Binder mutations at the surface of a molybdopterin synthase sulfur carrier subunit

A binder for this site on the molybdopterin synthase sulfur carrier subunit from Chloroflexota must cover nonpolar side chains on exposed strands while accommodating the acidic, basic and backbone groups around them. Burying nonpolar surface is generally favorable, but polar groups that lose their water need new partners. All structures and binding effects described here come from computation, and none has been measured in the laboratory.

Target sequence: MQGDDRAFVTLRLPATLSTFSSGKGQIALRADTIKELLAEVKQQYPQLWERLCDEQGSLRPDVKMFVDNEVITGYQDMELTSGQEVIVLPAITPRS

Starting sequence of the 88-residue helical minibinder: QSRRSRKARFLLDIFERAFEAENERIFRDYINVGRRKVRDVEGMSPEEIRELIRKLERLIRRVENPDRRDAFRRLRRRLERILRRAEQ

Folding the sequences together gives this model.
């Protein structure tokens, strides 16, 4: 509220992770970058964060993250703007 | 004919990943994203919508699970309705 001018974004979760966000399939967060988004997840939903990220704070290989219809490349630096949707989905392992 | 939009590429990828999903929960996660994104195809040309329809037709022929096939058929029908409105 006070002092938080960061972008208002929606993080949309697969059903298997909604347990770690109090049963919500999507959560609203304030963040101007993907790095900040993950830090907000860590602060507000630490168990969800542990399912998304490894100990180094990098996204685990069994999840994929998409912003506004684009797979994230170099995600820590990616800027966010209000109204954007960040979608988390389980990674698909082809041929295996 | 021109470059495929980001949304069209995303939806093609989502449909393929749904087809490849290891179990029904993962399938549903991907299909739900696809269904939500198809509701608003702003910025996609009629040709891109036709491309999505052709992709779904190919997946429908290959998928063996009838519930998955029905989900792909419903997506195809929605895209067909959207294409008709875009061509009016």
């Amino acid at each position: 509220m006070q002092g938080d001018d960061r972008a208002f974004v929606t993080l949309r979760l697969p059903a298997t992770l909604s347990t770690f966000s109090s049963g919500k399939g999507q959560i609203a967060l304030r963040a101007d970058t993907i790095k900040e988004l993950l830090a907000e997840v860590k602060q507000q939903y630490p168990q969800l964060w542990e399912r998304l990220c490894d100990e180094q704070g990098s996204l685990r290989p069994d999840v994929k993250m998409f912003v506004d219809n684009e797979v994230i490349t170099g995600y820590q630096d990616m800027e966010l703007t209000s109204g954007q949707e960040v979608i988390v989905l389980p990674a698909i392992t082809p041929r295996s | 004919q021109s470059r495929r939009s980001r949304k069209a590429r995303f939806l093609l990828d989502i449909f393929e990943r749904a087809f490849e999903a290891e179990n029904e929960r993962i399938f549903r996660d991907y299909i739900n994203v696809g269904r939500r994104k198809v509701r608003d195809v702003e910025g996609m040309s009629p040709e891109e919508i036709r491309e999505l329809i052709r992709k779904l037709e190919r997946l429908i022929r290959r998928v063996e699970n009838p519930d998955r096939r029905d989900a792909f058929r419903r997506l195809r029908r929605r895209l067909e309705r959207i294409l008709r409105r875009a061509e009016q």

The binder meets the target through its first two helices. Each candidate carries mutations in the template, meaning the best design so far, and is compared with it. Mutated residues always belong to the binder.

Candidate 1 changes arginine 36 to methionine and lysine 37 to asparagine in helix 2. Both original residues form salt bridges with target Glu85, while Arg36 also lies against target Arg12 and Lys37 hydrogen-bonds to target Asn69. Predicted affinity falls sharply, and the binder cannot be placed reliably. Removing both positive charges beside Glu85 is a plausible cause.

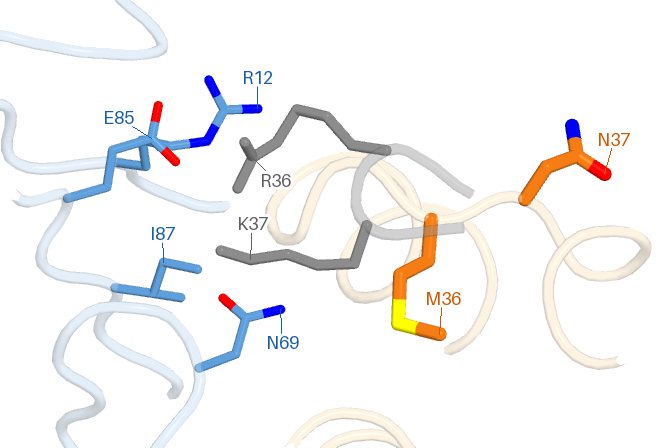
Arginine 36 to methionine and lysine 37 to asparagine, with old side chains gray, new ones orange, and target Arg12, Asn69, Glu85 and Ile87 blue. Dashes in these pictures mark polar contacts in a single prediction; some don't hold up in repeat predictions, and the text doesn't count them.

Candidate 2 changes arginine 36 to tyrosine, beside target Arg12 and Glu85, and leucine 79 to alanine, at a helix 4 position without persistent target contact. It scores far below the template, and its binding mode is uncertain. Tyrosine cannot supply the salt bridge, and alanine may loosen the binder's own packing.

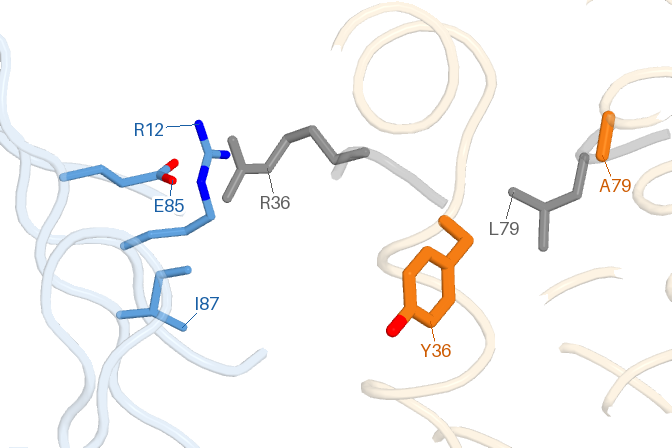
Arginine 36 to tyrosine and leucine 79 to alanine, overlaid on the template's pose with target Arg12, Glu85 and Ile87.

Candidate 3 combines lysine 7 to leucine in helix 1 with valine 33 to methionine in helix 2. Lys7 grazes target Asn69, and Val33 rests on target Ile87 and Leu89. The pair is predicted to strengthen binding and is carried forward. Leu7 remains marginal, whereas Met33 keeps valine's contacts and reaches target Arg12, suggesting that a longer, flexible nonpolar chain covers the strands better, although neither mutation is tested alone. Elsewhere, binder Phe10 gains target Ile87 and binder Arg9 pairs with target Glu70. Binder Arg17 leaves target Ile92 and lies near target Lys64, and Arg36 loses its salt bridge.

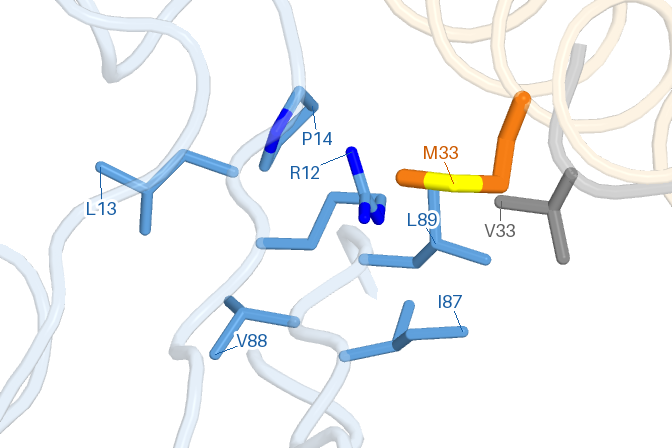
Valine 33 to methionine, with target Arg12, Ile87, Leu89 and neighboring residues.

Candidate 4 changes phenylalanine 10 to threonine in helix 1 and arginine 36 to glutamine. Phe10 sits against target Phe66, Asn69 and Ile87, and Arg36 against target Arg12. The mutations are predicted to impair binding severely, and no dependable complex emerges. Threonine is probably too small to fill the ring's place, though the glutamine may contribute.

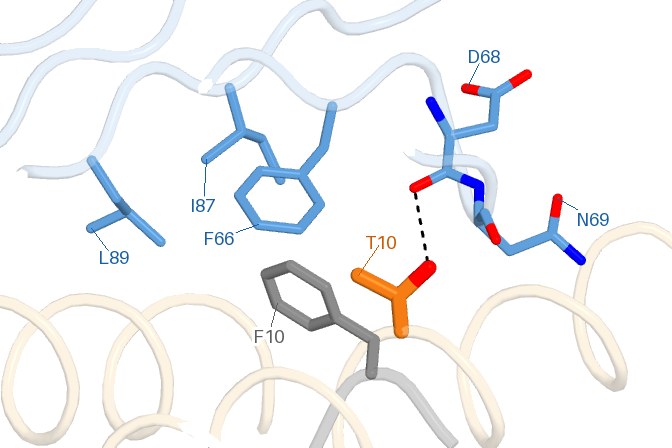
Phenylalanine 10 to threonine, with target Phe66, Asn69, Ile87 and Leu89.

In candidate 5, glutamate 20 to aspartate in helix 1 accompanies arginine 36 to glutamine. The original residues contact target Pro94 and Arg12, respectively. This candidate underperforms in silico. Asp20 only brushes target Ile92, which binder Arg17 regains, and Gln36 hydrogen-bonds to Arg12. The packing of the longer side chains may be worth more than the new bond and the relief of charge repulsion.

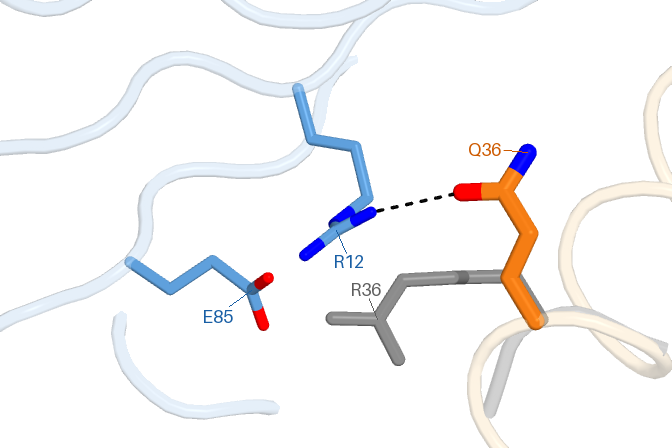
Arginine 36 to glutamine, with target Arg12 and Glu85.

Candidate 6 changes arginine 9 to histidine in helix 1 and arginine 36 to methionine. Arg9 forms a salt bridge with target Glu70, while Arg36 adjoins target Arg12. Predicted affinity falls steeply. The binder's position is unresolved, but both replacements are largely uncharged, so lost electrostatic attraction may play a part.

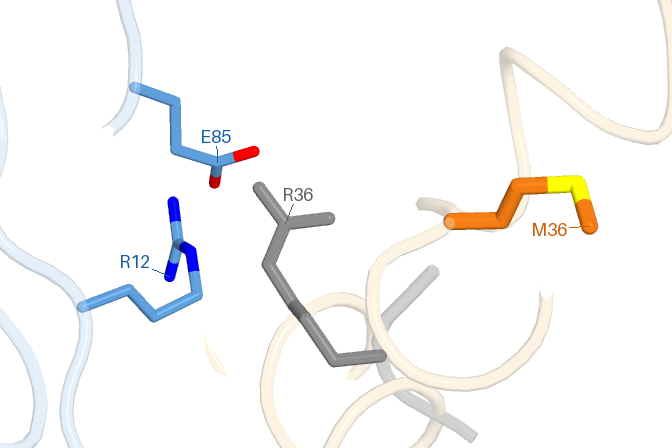
Arginine 36 to methionine, overlaid on the template's pose with target Arg12 and Glu85.

Candidate 7 pairs arginine 36 to tyrosine with glutamate 51 to valine in helix 3. Of the two original residues, only Arg36 consistently touches the target, at Arg12. The result scores far below the template and gives no trustworthy geometry. Tyrosine, shared with candidate 2, is the likelier cause.

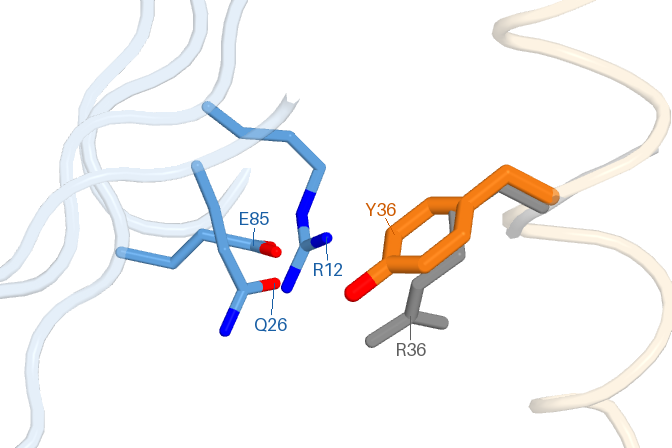
Arginine 36 to tyrosine, overlaid on the template's pose with target Arg12, Gln26 and Glu85.

Candidate 8 changes arginine 17 to aspartate in helix 1 and aspartate 70 to glutamate in helix 4. Arg17 holds its positive charge near that of target Lys64, while binder Asp70 has no lasting target contact. Predicted affinity rises, and this candidate becomes the template. Asp17 forms a salt bridge with Lys64 and contacts target Ile92. Turning repulsion into attraction is the likely benefit, since position 70 stays off the interface, but the mutations are not separated. The gain comes even though binder Arg9 loses target Glu70 and binder Ile26 loses target Ile92.

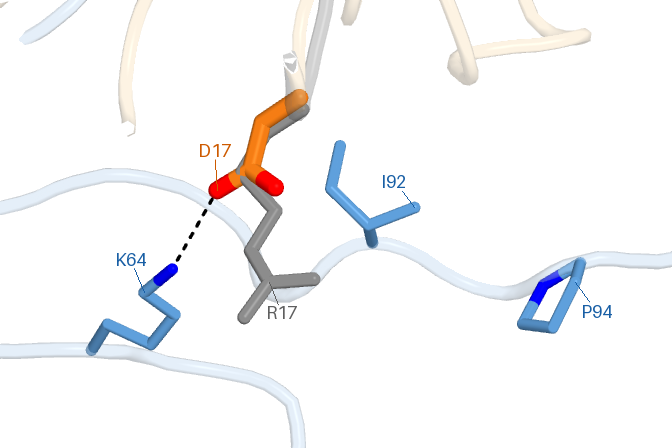
Arginine 17 to aspartate, with target Lys64, Ile92 and Pro94.

Candidate 9 changes phenylalanine 10 to histidine, against target Phe66, Asn69 and Ile87, and aspartate 17 to glycine, against target Lys64 and Ile92. Together they are predicted to weaken binding greatly, leaving no reliable arrangement to inspect. Histidine may be too polar for this patch, while glycine removes the charge and tends to destabilize helices.

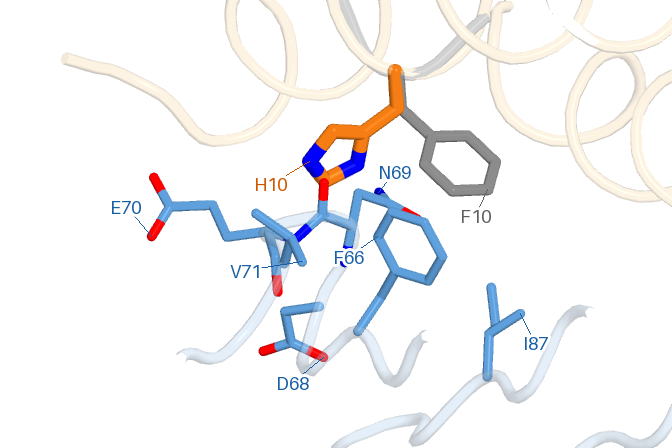
Phenylalanine 10 to histidine, overlaid on the template's pose with target Phe66, Asn69, Ile87 and neighboring residues.

Candidate 10 combines glutamate 22 to serine, at a loop position off the interface, with aspartate 29 to valine in helix 2. Asp29 nestles among target Pro14, Thr16 and Pro90, hydrogen-bonding to Thr16 and the backbone of target Ala15. The candidate underperforms by a wide margin in silico. Its placement is uncertain, but valine's side chain cannot accept hydrogen bonds and probably leaves these target groups unsatisfied.

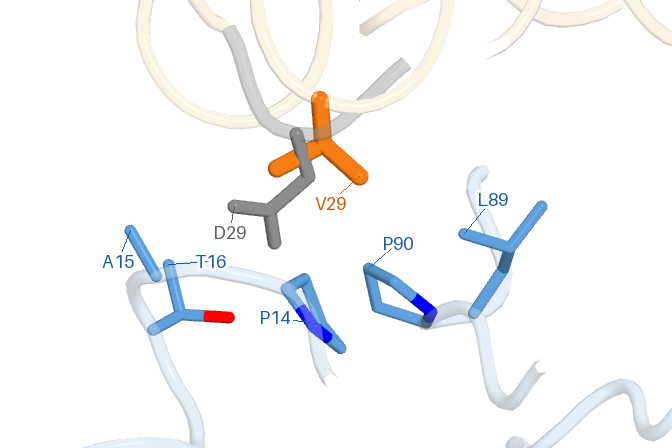
Aspartate 29 to valine, with target Pro14, Ala15, Thr16 and Pro90.

Candidate 11 changes arginine 6 to valine in helix 1 and aspartate 29 to glutamate. Arg6 forms a salt bridge with target Glu70, and Asp29 bonds to target Ala15 and Thr16. Predicted affinity falls substantially. Val6 touches target Asn69 and Glu70 without pairing charges, and Glu29 bonds to the backbones of Ala15 and Thr16 but loses the bond to the threonine side chain. Binder Arg3 also loses its salt bridge with target Asp68. The missing ion pairs, an overlong acid at position 29, or both may be responsible.

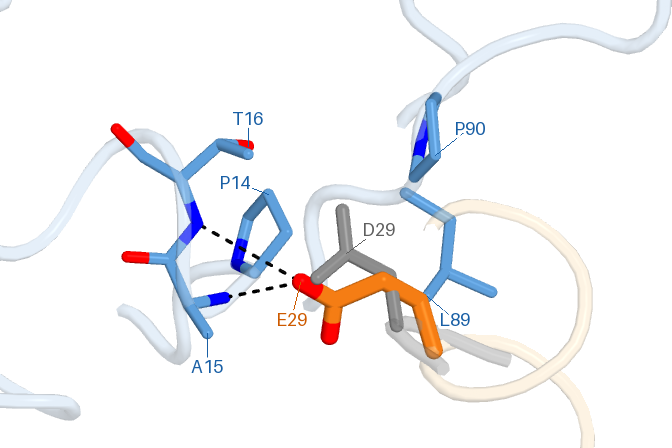
Aspartate 29 to glutamate, with target Pro14, Ala15, Thr16 and Pro90.

Candidate 12 changes arginine 6 to valine and aspartate 29 to tyrosine, again replacing the partners of target Glu70, Ala15 and Thr16. It scores far below the template, with no well-defined complex. A bulky ring seems ill suited to a site occupied by a short carboxylate, although the valine remains a competing explanation.

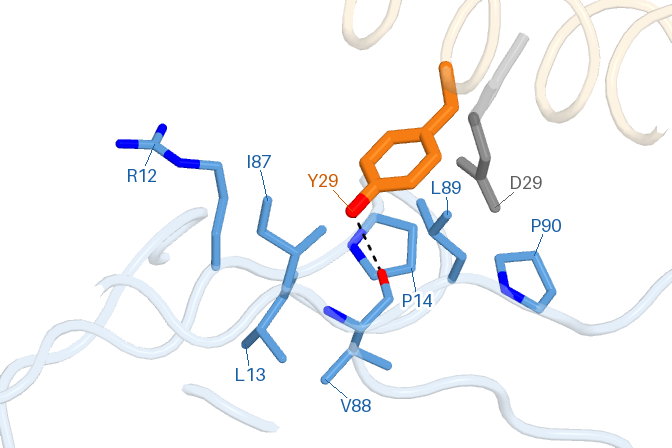
Aspartate 29 to tyrosine, with target Pro14, Leu89, Pro90 and neighboring residues.

Candidate 13 changes leucine 7 to tyrosine and aspartate 17 to glycine. Leu7 skims target Asn69, while Asp17 engages target Lys64 and Ile92. The combination is predicted to impair binding greatly. Tyr7 makes fuller contact with Asn69, but Gly17 loses the salt bridge and scarcely reaches Ile92, and binder Arg3 no longer pairs with target Asp68. Added packing at the edge apparently cannot offset these losses.

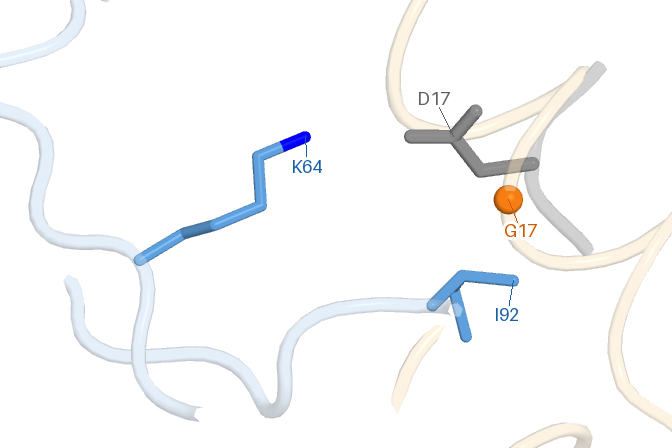
Aspartate 17 to glycine, with target Lys64 and Ile92.

Candidate 14 changes isoleucine 26 to valine and arginine 28 to tryptophan, both in helix 2. Ile26 leans on target Pro90, and Arg28 has no regular target partner. This candidate outperforms the template in silico and replaces it. Val26 retains Pro90 and Trp28 stays off the interface, so the contacts do not explain the gain.

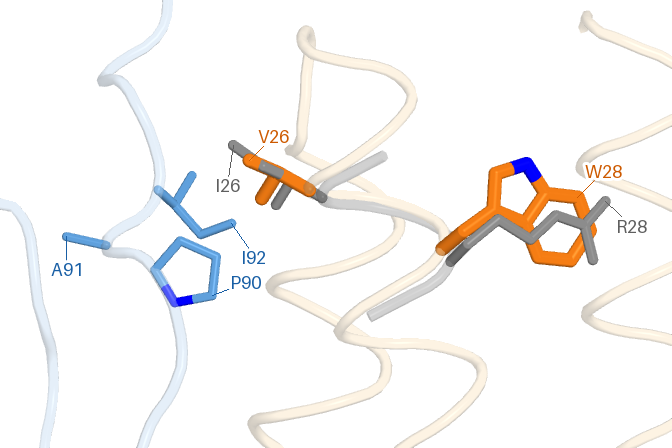
Isoleucine 26 to valine and arginine 28 to tryptophan, with target Pro90, Ala91 and Ile92.

Candidate 15 joins aspartate 13 to serine, at a helix 1 position without sustained target contact, with arginine 36 to tyrosine, beside target Arg12. Predicted affinity falls sharply, and the binding mode is unresolved. The same result with yet another accompanying mutation adds to the case against tyrosine here.

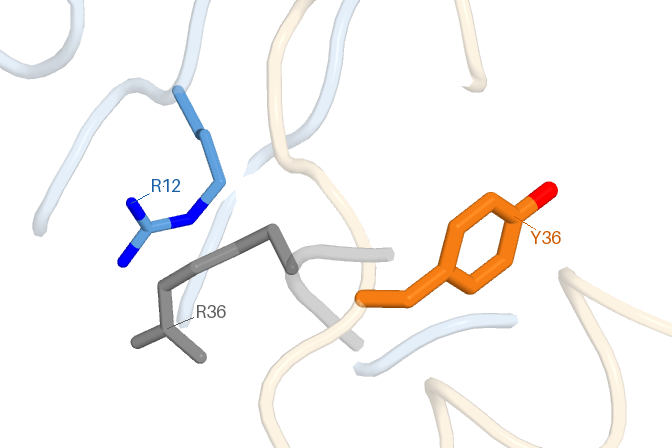
Arginine 36 to tyrosine, overlaid on the template's pose with target Arg12.

Candidate 16 changes arginine 35 to lysine and arginine 36 to tyrosine. Arg35 has no stable target contact, whereas its helix 2 neighbor meets target Arg12. The pair scores far below the template and cannot be positioned with confidence. Because lysine preserves the charge at position 35, suspicion again rests on the tyrosine.

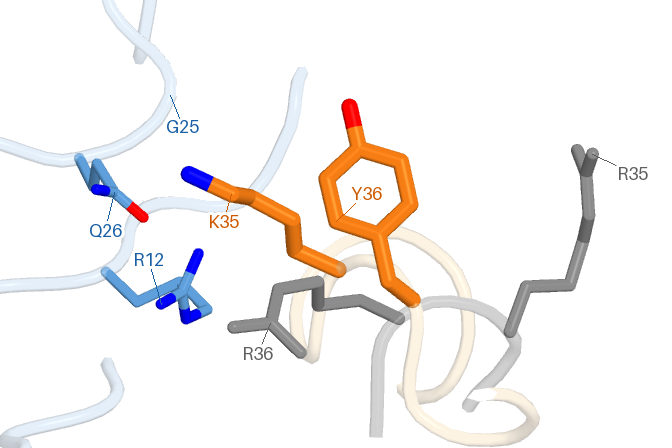
Arginine 35 to lysine and arginine 36 to tyrosine, overlaid on the template's pose with target Arg12, Gly25 and Gln26.

Candidate 17 carries two loop mutations, alanine 21 to threonine and methionine 44 to valine. Ala21 lightly touches target Ile92, and Met44 lies outside the interface. Predicted affinity is essentially unchanged, and the template is retained. Thr21 contacts Ile92 more fully while Val44 stays clear, suggesting that extra contact at this edge adds little.

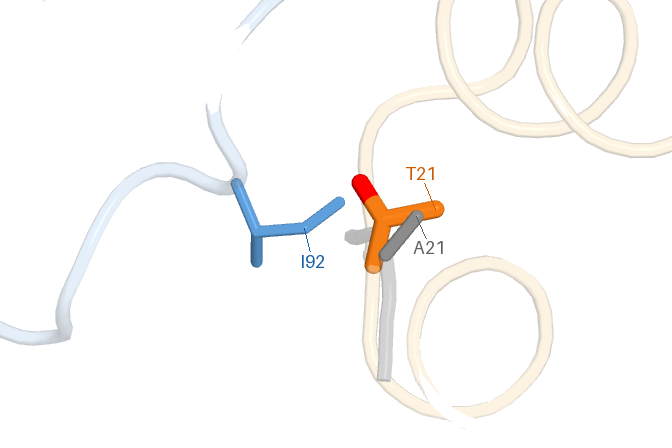
Alanine 21 to threonine, with target Ile92.

Candidate 18 changes isoleucine 14 to tyrosine in helix 1 and arginine 36 to glutamate. Ile14 just reaches target Leu89, and Arg36 lies against the like-charged target Arg12. The mutations are predicted to weaken binding severely. Tyr14 settles on Leu89 and Glu36 forms a salt bridge with Arg12, but binder Phe10 loses target Ile87 and binder Arg3 loses target Asp68. The new ring may displace helix 1, or Arg36 may contribute something its contacts do not reveal.

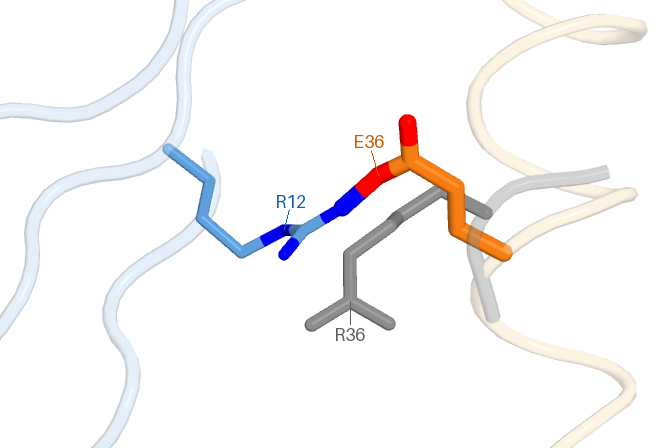
Arginine 36 to glutamate, with target Arg12.

Candidate 19 changes arginine 3 to alanine and leucine 7 to tryptophan in helix 1. Arg3 pairs with target Asp68, and Leu7 makes glancing contact with target Asn69. It scores far below the template. Trp7 lies against Asn69, but Ala3 has no lasting partner. The lost salt bridge is a plausible cause, though a large ring at position 7 may itself be unfavorable.

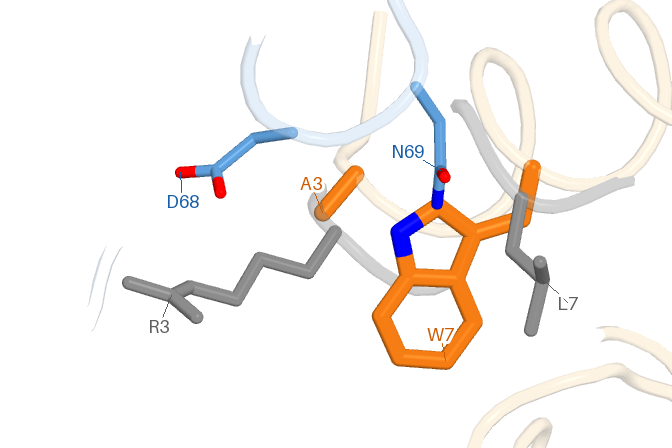
Leucine 7 to tryptophan and arginine 3 to alanine, with target Asp68 and Asn69.

The best design overall is candidate 14, which inherits the mutations of candidates 3 and 8. It scores far above the starting design, and its interface is predicted with confidence.

Final sequence: QSRRSRLARFLLDIFEDAFEAENERVFWDYINMGRRKVRDVEGMSPEEIRELIRKLERLIRRVENPDRREAFRRLRRRLERILRRAEQ

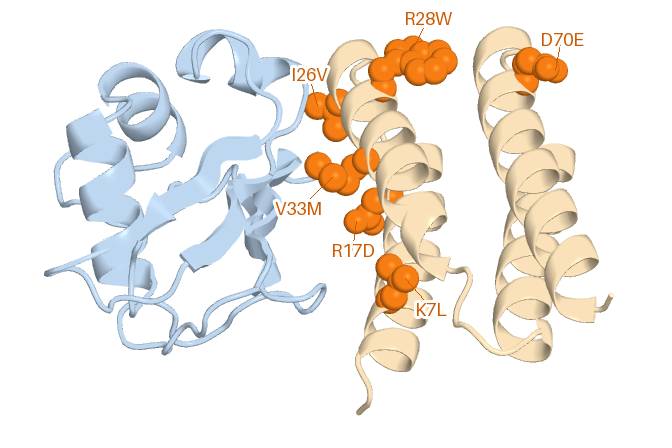
The whole final complex, with the target pale blue, the binder pale orange, and side chains that differ from the start as orange spheres.

The predictions favor a nonpolar center with aromatic and flexible side chains. Binder Phe10 covers target Phe66 and Ile87, Met33 spans target Arg12, Ile87 and Leu89, and Val26 meets target Pro90. Binder Tyr30, never varied, contacts target Leu89, Pro90 and Ile92 and hydrogen-bonds to the Pro90 backbone.

Around that center, they favor short acids at binder position 29, for target Ala15 and Thr16, and at position 17, for target Lys64. Basic binder residues face the acidic edge, with Arg3 at target Asp68, Arg6 at the Asp68 backbone and target Glu70, and Lys37 at target Glu85. Binder Glu20 pairs with target Arg95. Arginine also appears preferred at position 36 despite the nearby target Arg12, since every candidate with methionine, tyrosine, glutamine or glutamate there scores lower, a pattern the contacts do not explain.

Because the mutations all come in pairs, preferences at single positions remain inferences. Within that limit, the predictions argue against a small or polar residue at binder position 10, glycine at 17, a nonpolar or longer side chain at 29, replacement of Arg36, and trading the salt bridges at positions 3 and 17 for aromatic bulk at the edge.